Target, a HeH/LEM domain-containing protein from an unclassified Anaerococcus (possibly a single domain of it): MLVKTNRKFYDVLEDAYRNVGDEFEVTKERYIDLNNKVSGFVSAVEAKEVEANDPLDNLTVNELKDLLDADGIEYDSKAKKEDLKALLNK

Starting antibody Fv, with a heavy chain (HC) and a light chain (LC): VH: QVQLQQSGAELVKPGASVKLSCTPSGFDITGHYMQWVKQRPEQGLEWIGRISPKVGFTKYDPKFQGKATITADTSSNTAYLQLSSLTSEDTAVYYCASEPITGESGGSLGYWGQGTTVTVSS VL: DIEMTQSPSSLGVSVGEKVTMSCKSSQNVPKNKYGKSFLAWYQQKPGQSPKLLIYWASNRASGVPDRFTGTGSGTDFTLTISSVKAEDLAVYYCQQKYNYLFTFGAGTKLELK

Structure prediction before any mutation:
Amino acid sequence: MLVKTNRKFYDVLEDAYRNVGDEFEVTKERYIDLNNKVSGFVSAVEAKEVEANDPLDNLTVNELKDLLDADGIEYDSKAKKEDLKALLNK
Amino acid sequence: QVQLQQSGAELVKPGASVKLSCTPSGFDITGHYMQWVKQRPEQGLEWIGRISPKVGFTKYDPKFQGKATITADTSSNTAYLQLSSLTSEDTAVYYCASEPITGESGGSLGYWGQGTTVTVSS
Amino acid sequence: DIEMTQSPSSLGVSVGEKVTMSCKSSQNVPKNKYGKSFLAWYQQKPGQSPKLLIYWASNRASGVPDRFTGTGSGTDFTLTISSVKAEDLAVYYCQQKYNYLFTFGAGTKLELK
């Protein structure tokens, strides 16, 4: 999710300084953690234009084919990763 | 020996939410699809959905979209079913079940929990 | 919408009788690349969780007695109990998988006389 910082801080996890108003991506867990440390530390930016991470992105082409085979879904043996993900997501 | 241990019976009011748990012993949930099945009193089985805890990939029967949320916590080896906006139609036994992610069992559910009774009382 | 129709809805039998029950799908049950159908049978005894009996339409699950036999393909599948025992009192469900979607039949209740 995309967030905006309301405080200047050093982001140890990403080795970066964040200035007030800087936007950066965090997990939902990290968003909660940051705001637990200091109330109002970061604000959620509406993620309308931020693509959500597809959990299938972490898989190789062969792993995607294994999932499709397990479900009995046909695919072109030369299919690209995005095509295989589309079949699993439909 | 494999067991899927489910959380205890729930008595809840209409409009509330409930979160059920399922913890296998004898296998790691990352090697399985963890699945949920509803059975109303003296009725048949209705598939709710499944999660691959390894991938975080979830699928639902369209009838349960917006009603059910399936999650998993691999560190505790536990799958969860959350039911929202409860009504009398949600009064049922809820089973967790599993199949290997390899597809070797053909989508068959080889392991079942003991069931959790949810009673929605007005 | 996929429908699984089981018949009969209930059946009364005596110990030692042969029982046949039907499961019909509204569409062809999918097959894997080896021609095996995504079709399973379950037994649910009173007060118990369902138990897998048959997978891939005809494969017995571990520990399932030889008296249980699954057959069929396409839209028509059959579960047969060659010689019913008292312990077979249960509801029997068929189930298919179409891609990720699981569909159960309404069940056949087996009652002993």

The site lies toward the target's C-terminus. Its helices present hydrophobic P55, L56, L67, A70 and L88 alongside acidic E63, D66, D69 and D71, with L59, G72 and K90 in adjoining loops. Numbering runs sequentially along each chain, and residues marked HC or LC belong to the antibody, all others to the target. Every structure and outcome here is computed rather than measured, so a ranking reflects predicted binding only. Each step is compared with the working design, the best one up to that point.

## Step 1: LC F38H

LC F38, in CDR-L1, rests against D71 and G72. With histidine there, the variant ranks worse and is dropped. The prediction cannot place it reliably on the target. A smaller, more polar ring may cover the exposed backbone around G72 less well.

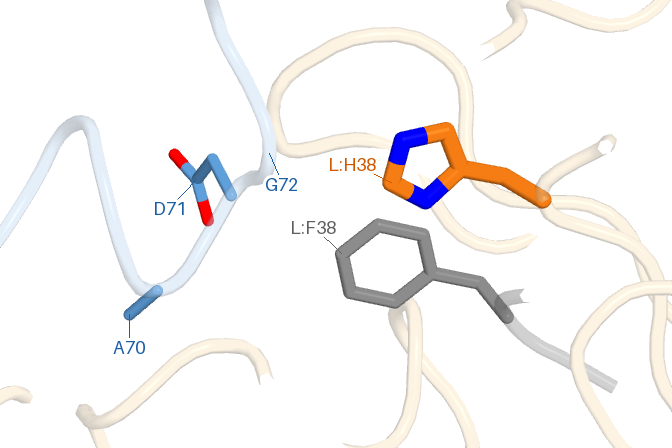
LC F38H near target A70, D71 and G72, with the old side chain gray, the new one orange and the target's residues blue. Only one of the repeated predictions is pictured each time, with dashes for its possible hydrogen bonds; some don't hold up in repeat predictions, and the text doesn't count them.

## Step 2: LC K97Y

LC K97, in CDR-L3, lies along D71, forms a salt bridge with it and hydrogen bonds to the A70 backbone. The tyrosine variant ranks worse, and lysine stays. Its binding position is uncertain, but a neutral ring cannot replace the charge pairing, which is the likely cost.

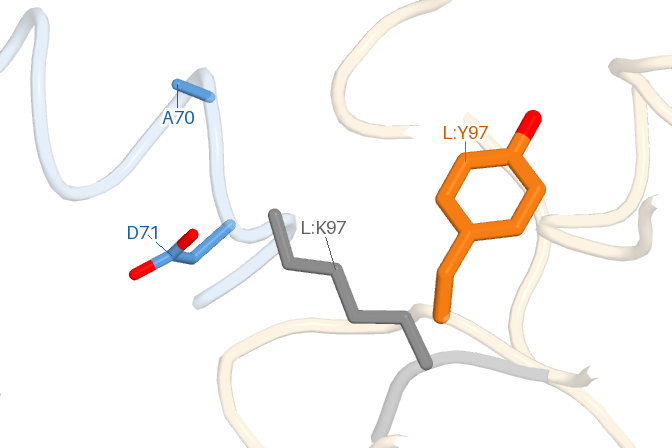
LC K97Y with target A70 and D71, the variant overlaid on the earlier design's pose.

## Step 3: HC R50A

HC R50, in CDR-H2, also forms a salt bridge with D71. Cutting it back to alanine ranks worse and is not kept. No dependable complex emerges. Alanine has neither the reach nor the charge of arginine, so D71 appears to need a positive partner from each chain.

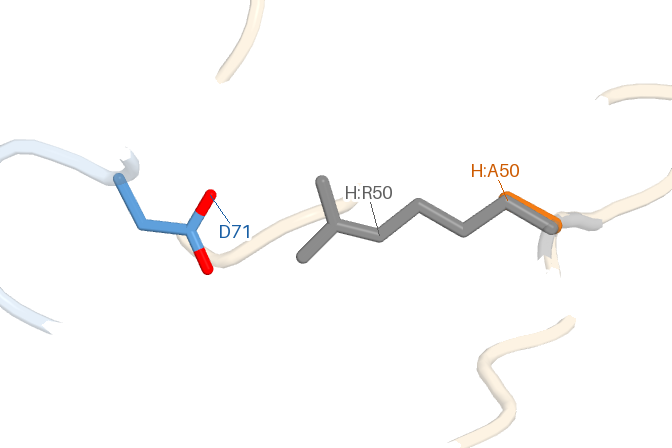
HC R50A with target D71, the variant overlaid on the earlier design's pose.

## Step 4: HC V55Y

HC V55, in CDR-H2, sits against P55 and L59. Tyrosine ranks about the same, so valine remains. The ring touches L59 and L67, and HC I101 also reaches L67. However, the P55 contact goes, HC F57 leaves L88, and LC K97 loses its hydrogen bond to A70. The gains and losses seem to cancel.

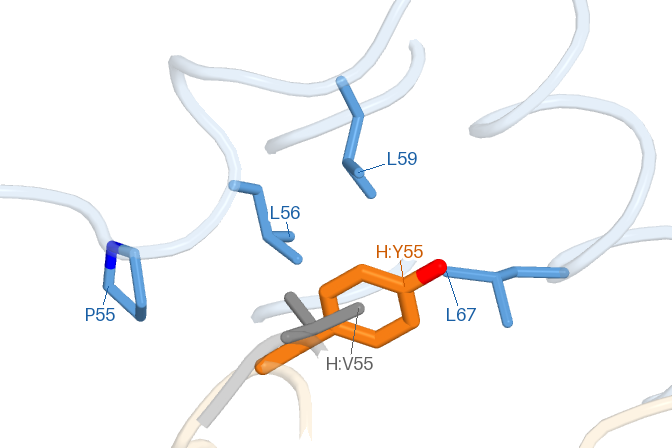
HC V55Y among target P55, L56, L59 and L67.

## Step 5: LC N99G

LC N99, in CDR-L3, leans on I73. The glycine variant ranks better and becomes the working design. Glycine only grazes D71 and I73, while HC I101 gains a contact with L67. The short, polar asparagine may have been a poor neighbor for I73, and removing it may let the heavy chain settle closer.

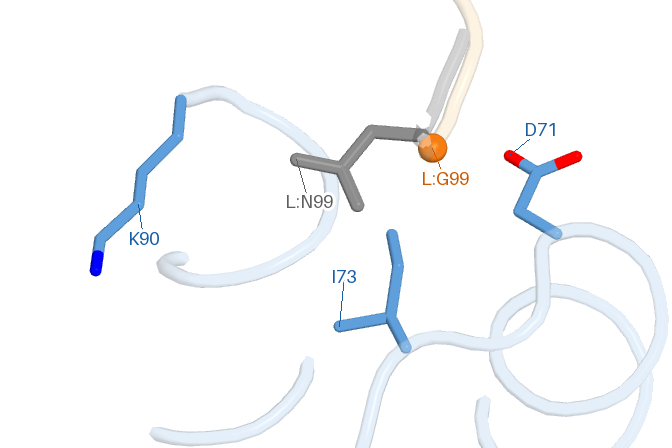
LC N99G near target D71, I73 and K90.

## Step 6: HC R50K/LC F38Y

HC R50 pairs with D71, and LC F38 now covers A70, D71 and G72. Together these conservative swaps rank far worse, and both are discarded. The complex is too uncertain for its contacts to be read. Lysine keeps the charge but shortens the reach, and tyrosine adds a hydroxyl near an acidic patch. Either or both could be responsible.

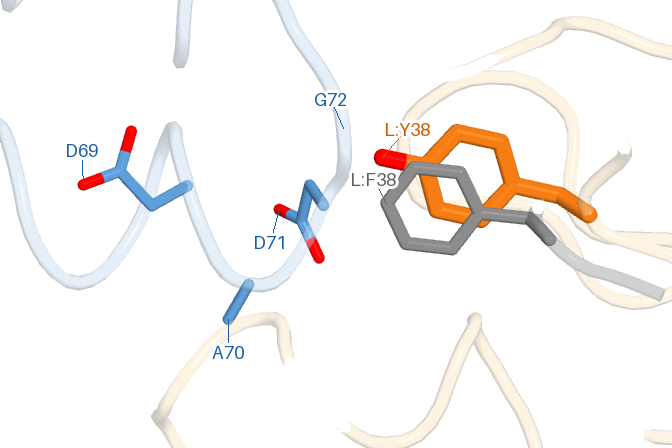
LC F38Y, one of this step's two swaps, with target D69, A70, D71 and G72.

## Step 7: HC S105P

HC S105, in CDR-H3, has no consistent contact with the target. With proline, the design ranks far better, and the swap is carried forward. Proline does not engage the target either, but new contacts appear between HC Y33 and A70, HC T102 and D66, and LC K33 and D69. Because proline restricts the backbone, it plausibly holds CDR-H3 in a shape that seats the surrounding residues better.

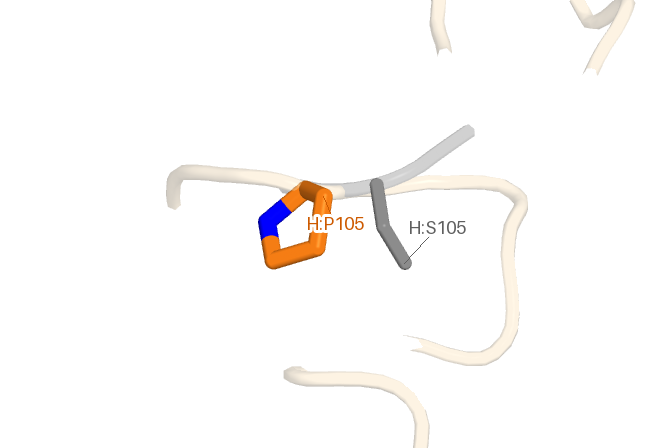
HC S105P, with no target residue near enough to be drawn.

## Step 8: HC Y33K

HC Y33, in CDR-H1, lies against L67 and A70. Lysine ranks far worse, and tyrosine is retained. The prediction finds no trustworthy placement for the variant. Although the site is acidic overall, this spot is hydrophobic, and a flexible, charged chain is probably a poor substitute for a broad ring.

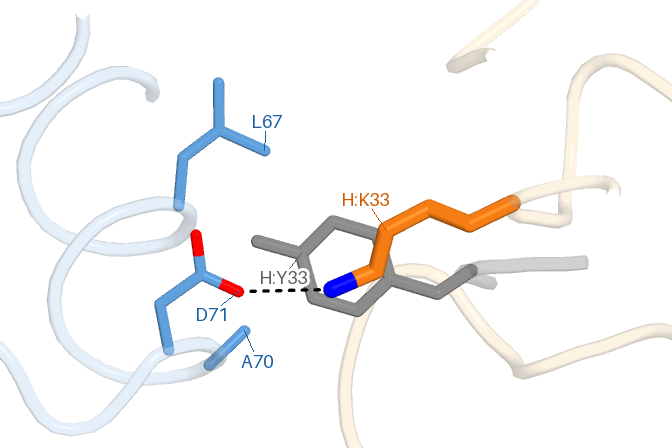
HC Y33K with target L67, A70 and D71.

## Step 9: HC V55T/LC Y100N

HC V55 now contacts P55, N58 and L59, while LC Y100, in CDR-L3, only brushes D71 and K90. The pair ranks far worse and is set aside. Threonine keeps only L59. The new asparagine hydrogen bonds to the L88 backbone, and HC K59 to that of N89. Meanwhile HC K54 loses a salt bridge with E63, and HC I101 lets go of D66 and L67. The added hydrogen bonds apparently cannot offset these losses, which cannot be assigned to either swap alone.

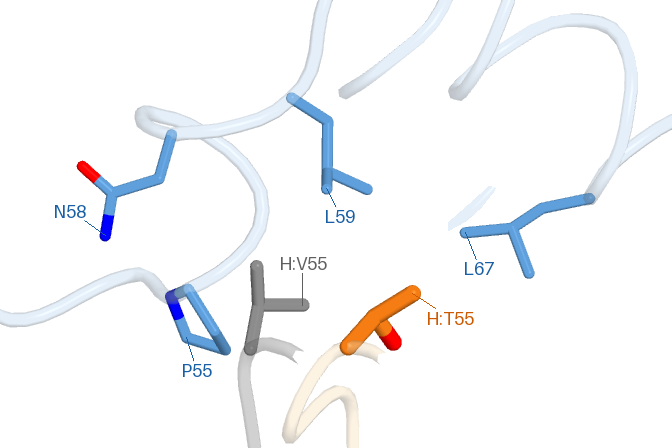
HC V55T, one of this step's two swaps, with target P55, N58, L59 and L67.

## Step 10: HC G110L

HC G110, in CDR-H3, makes no lasting contact with the target. Leucine leaves the ranking essentially unchanged and is not adopted. It also stays clear of the target, so the extra hydrophobic surface presumably adds nothing to the interface.

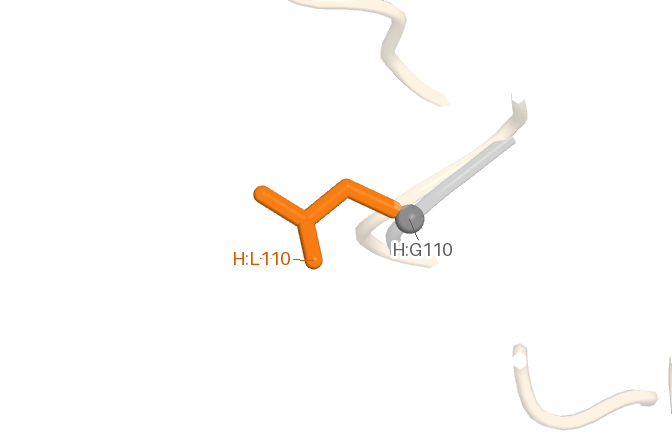
HC G110L, with no target residue within drawing range.

## Step 11: HC H32Y

HC H32, in CDR-H1, does not regularly touch the target. The tyrosine variant ranks level with the working design, which keeps histidine. Tyrosine finds no partner either, suggesting that this position matters little despite being next to HC Y33.

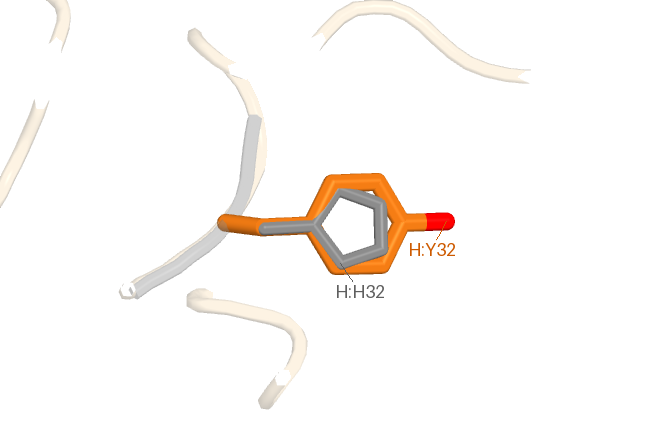
HC H32Y, with no target residue close enough to show.

## Step 12: HC S52V/LC S37N

HC S52, in CDR-H2, just skims L67, and LC S37, in CDR-L1, has no stable target contact. The double swap ranks better, and both changes enter the working design. Valine fits against L67, HC F57 gains P55, and the asparagine remains out of contact. A nonpolar side chain meeting a leucine is the more visible explanation, but neither swap is tested alone.

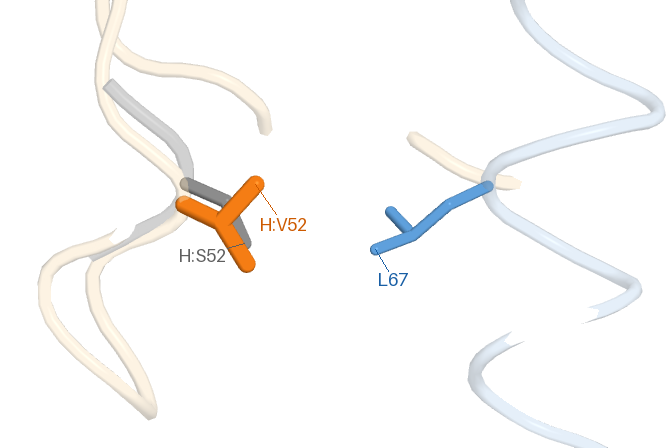
HC S52V, one of this step's two swaps, beside target L67.

## Step 13: HC K59G/LC F38I

HC K59, in CDR-H2, hydrogen bonds to the L88 backbone, and LC F38 rests on D71 and G72. This combination ranks worse and is dropped. Neither new residue holds a contact with the target, and HC F57 slips off P55. Glycine has no side chain to donate the hydrogen bond, and isoleucine lacks a flat face, so both may contribute.

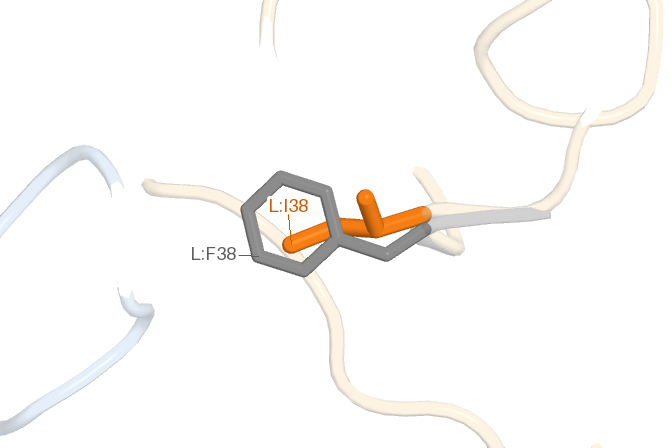
LC F38I, one of this step's two swaps, with the old binder overlaid on the new pose and no target residue near enough to be drawn.

## Step 14: HC Y33Q

HC Y33 still covers L67 and A70. Glutamine ranks worse, so tyrosine stays. The new side chain makes only glancing contact with L67, A70 and D71, and LC F38 loses D71. Since both neutral glutamine and charged lysine fall short, the ring's nonpolar surface is probably what matters.

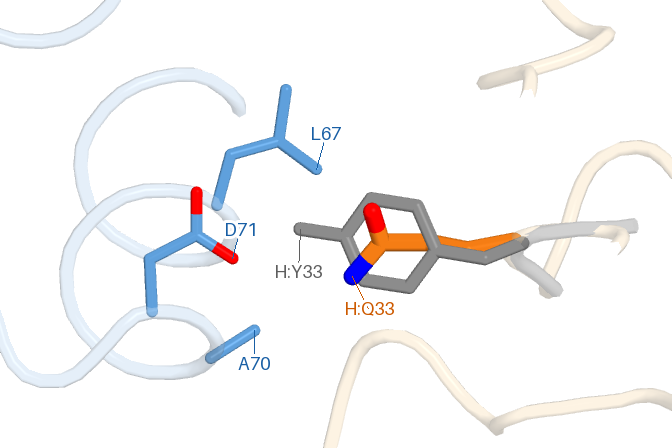
HC Y33Q with target L67, A70 and D71.

## Step 15: HC I101L/LC G99R

HC I101, in CDR-H3, presses against D66 and L67, while LC G99 is only marginally in contact with D71. The variant ranks about the same, and neither swap is kept. Leucine touches D66, L67 and A70 only lightly, whereas arginine lies against I73, perhaps through its nonpolar stem. A gain may be masking a loss, or both swaps may be neutral.

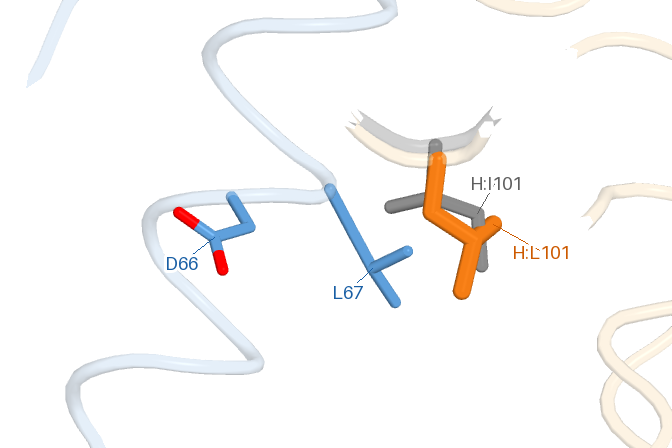
HC I101L, one of this step's two swaps, with target D66 and L67.

## The final design

The best design is the one from step 12, carrying HC S52V/S105P and LC S37N/N99G. It ranks far better than the start, and its interface is predicted with confidence.

Final sequence: VH: QVQLQQSGAELVKPGASVKLSCTPSGFDITGHYMQWVKQRPEQGLEWIGRIVPKVGFTKYDPKFQGKATITADTSSNTAYLQLSSLTSEDTAVYYCASEPITGEPGGSLGYWGQGTTVTVSS VL: DIEMTQSPSSLGVSVGEKVTMSCKSSQNVPKNKYGKNFLAWYQQKPGQSPKLLIYWASNRASGVPDRFTGTGSGTDFTLTISSVKAEDLAVYYCQQKYGYLFTFGAGTKLELK

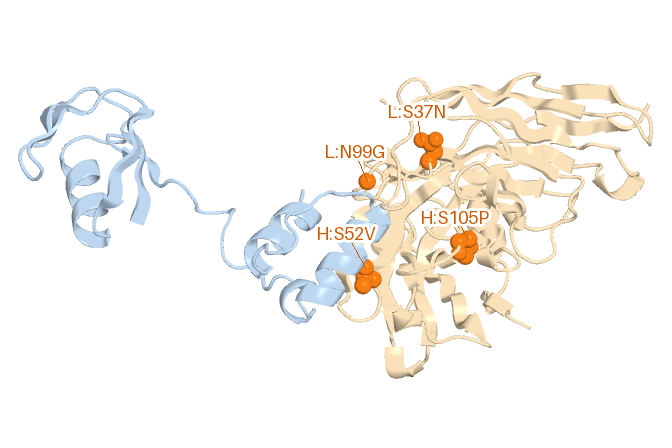
The whole final complex, with the target pale blue, the binder pale orange and the side chains that differ from the start as orange spheres.

## What the target wants

The predictions favor positive side chains aimed at specific acids. D71 is central, held by HC R50 and LC K97, and replacing either with a neutral residue ranks worse. LC K33 pairs with D69 and HC K54 with E63, though neither position is varied, and HC K59 hydrogen bonds to the L88 backbone.

Elsewhere they favor nonpolar cover: aromatic HC Y33 over L67 and A70, HC V52 and HC I101 against L67, HC V55 and HC F57 across P55, L56, L59 and L88, and phenylalanine at LC 38 over D71 and G72. Proline at HC 105 and glycine at LC 99 also help, probably indirectly.

The predictions argue against stripping charge from D71's partners, putting flexible polar chains at HC 33, or replacing LC F38, although only its histidine swap is tested alone. Larger side chains at HC 32 and HC 110, which do not reach the target, bring no predicted gain.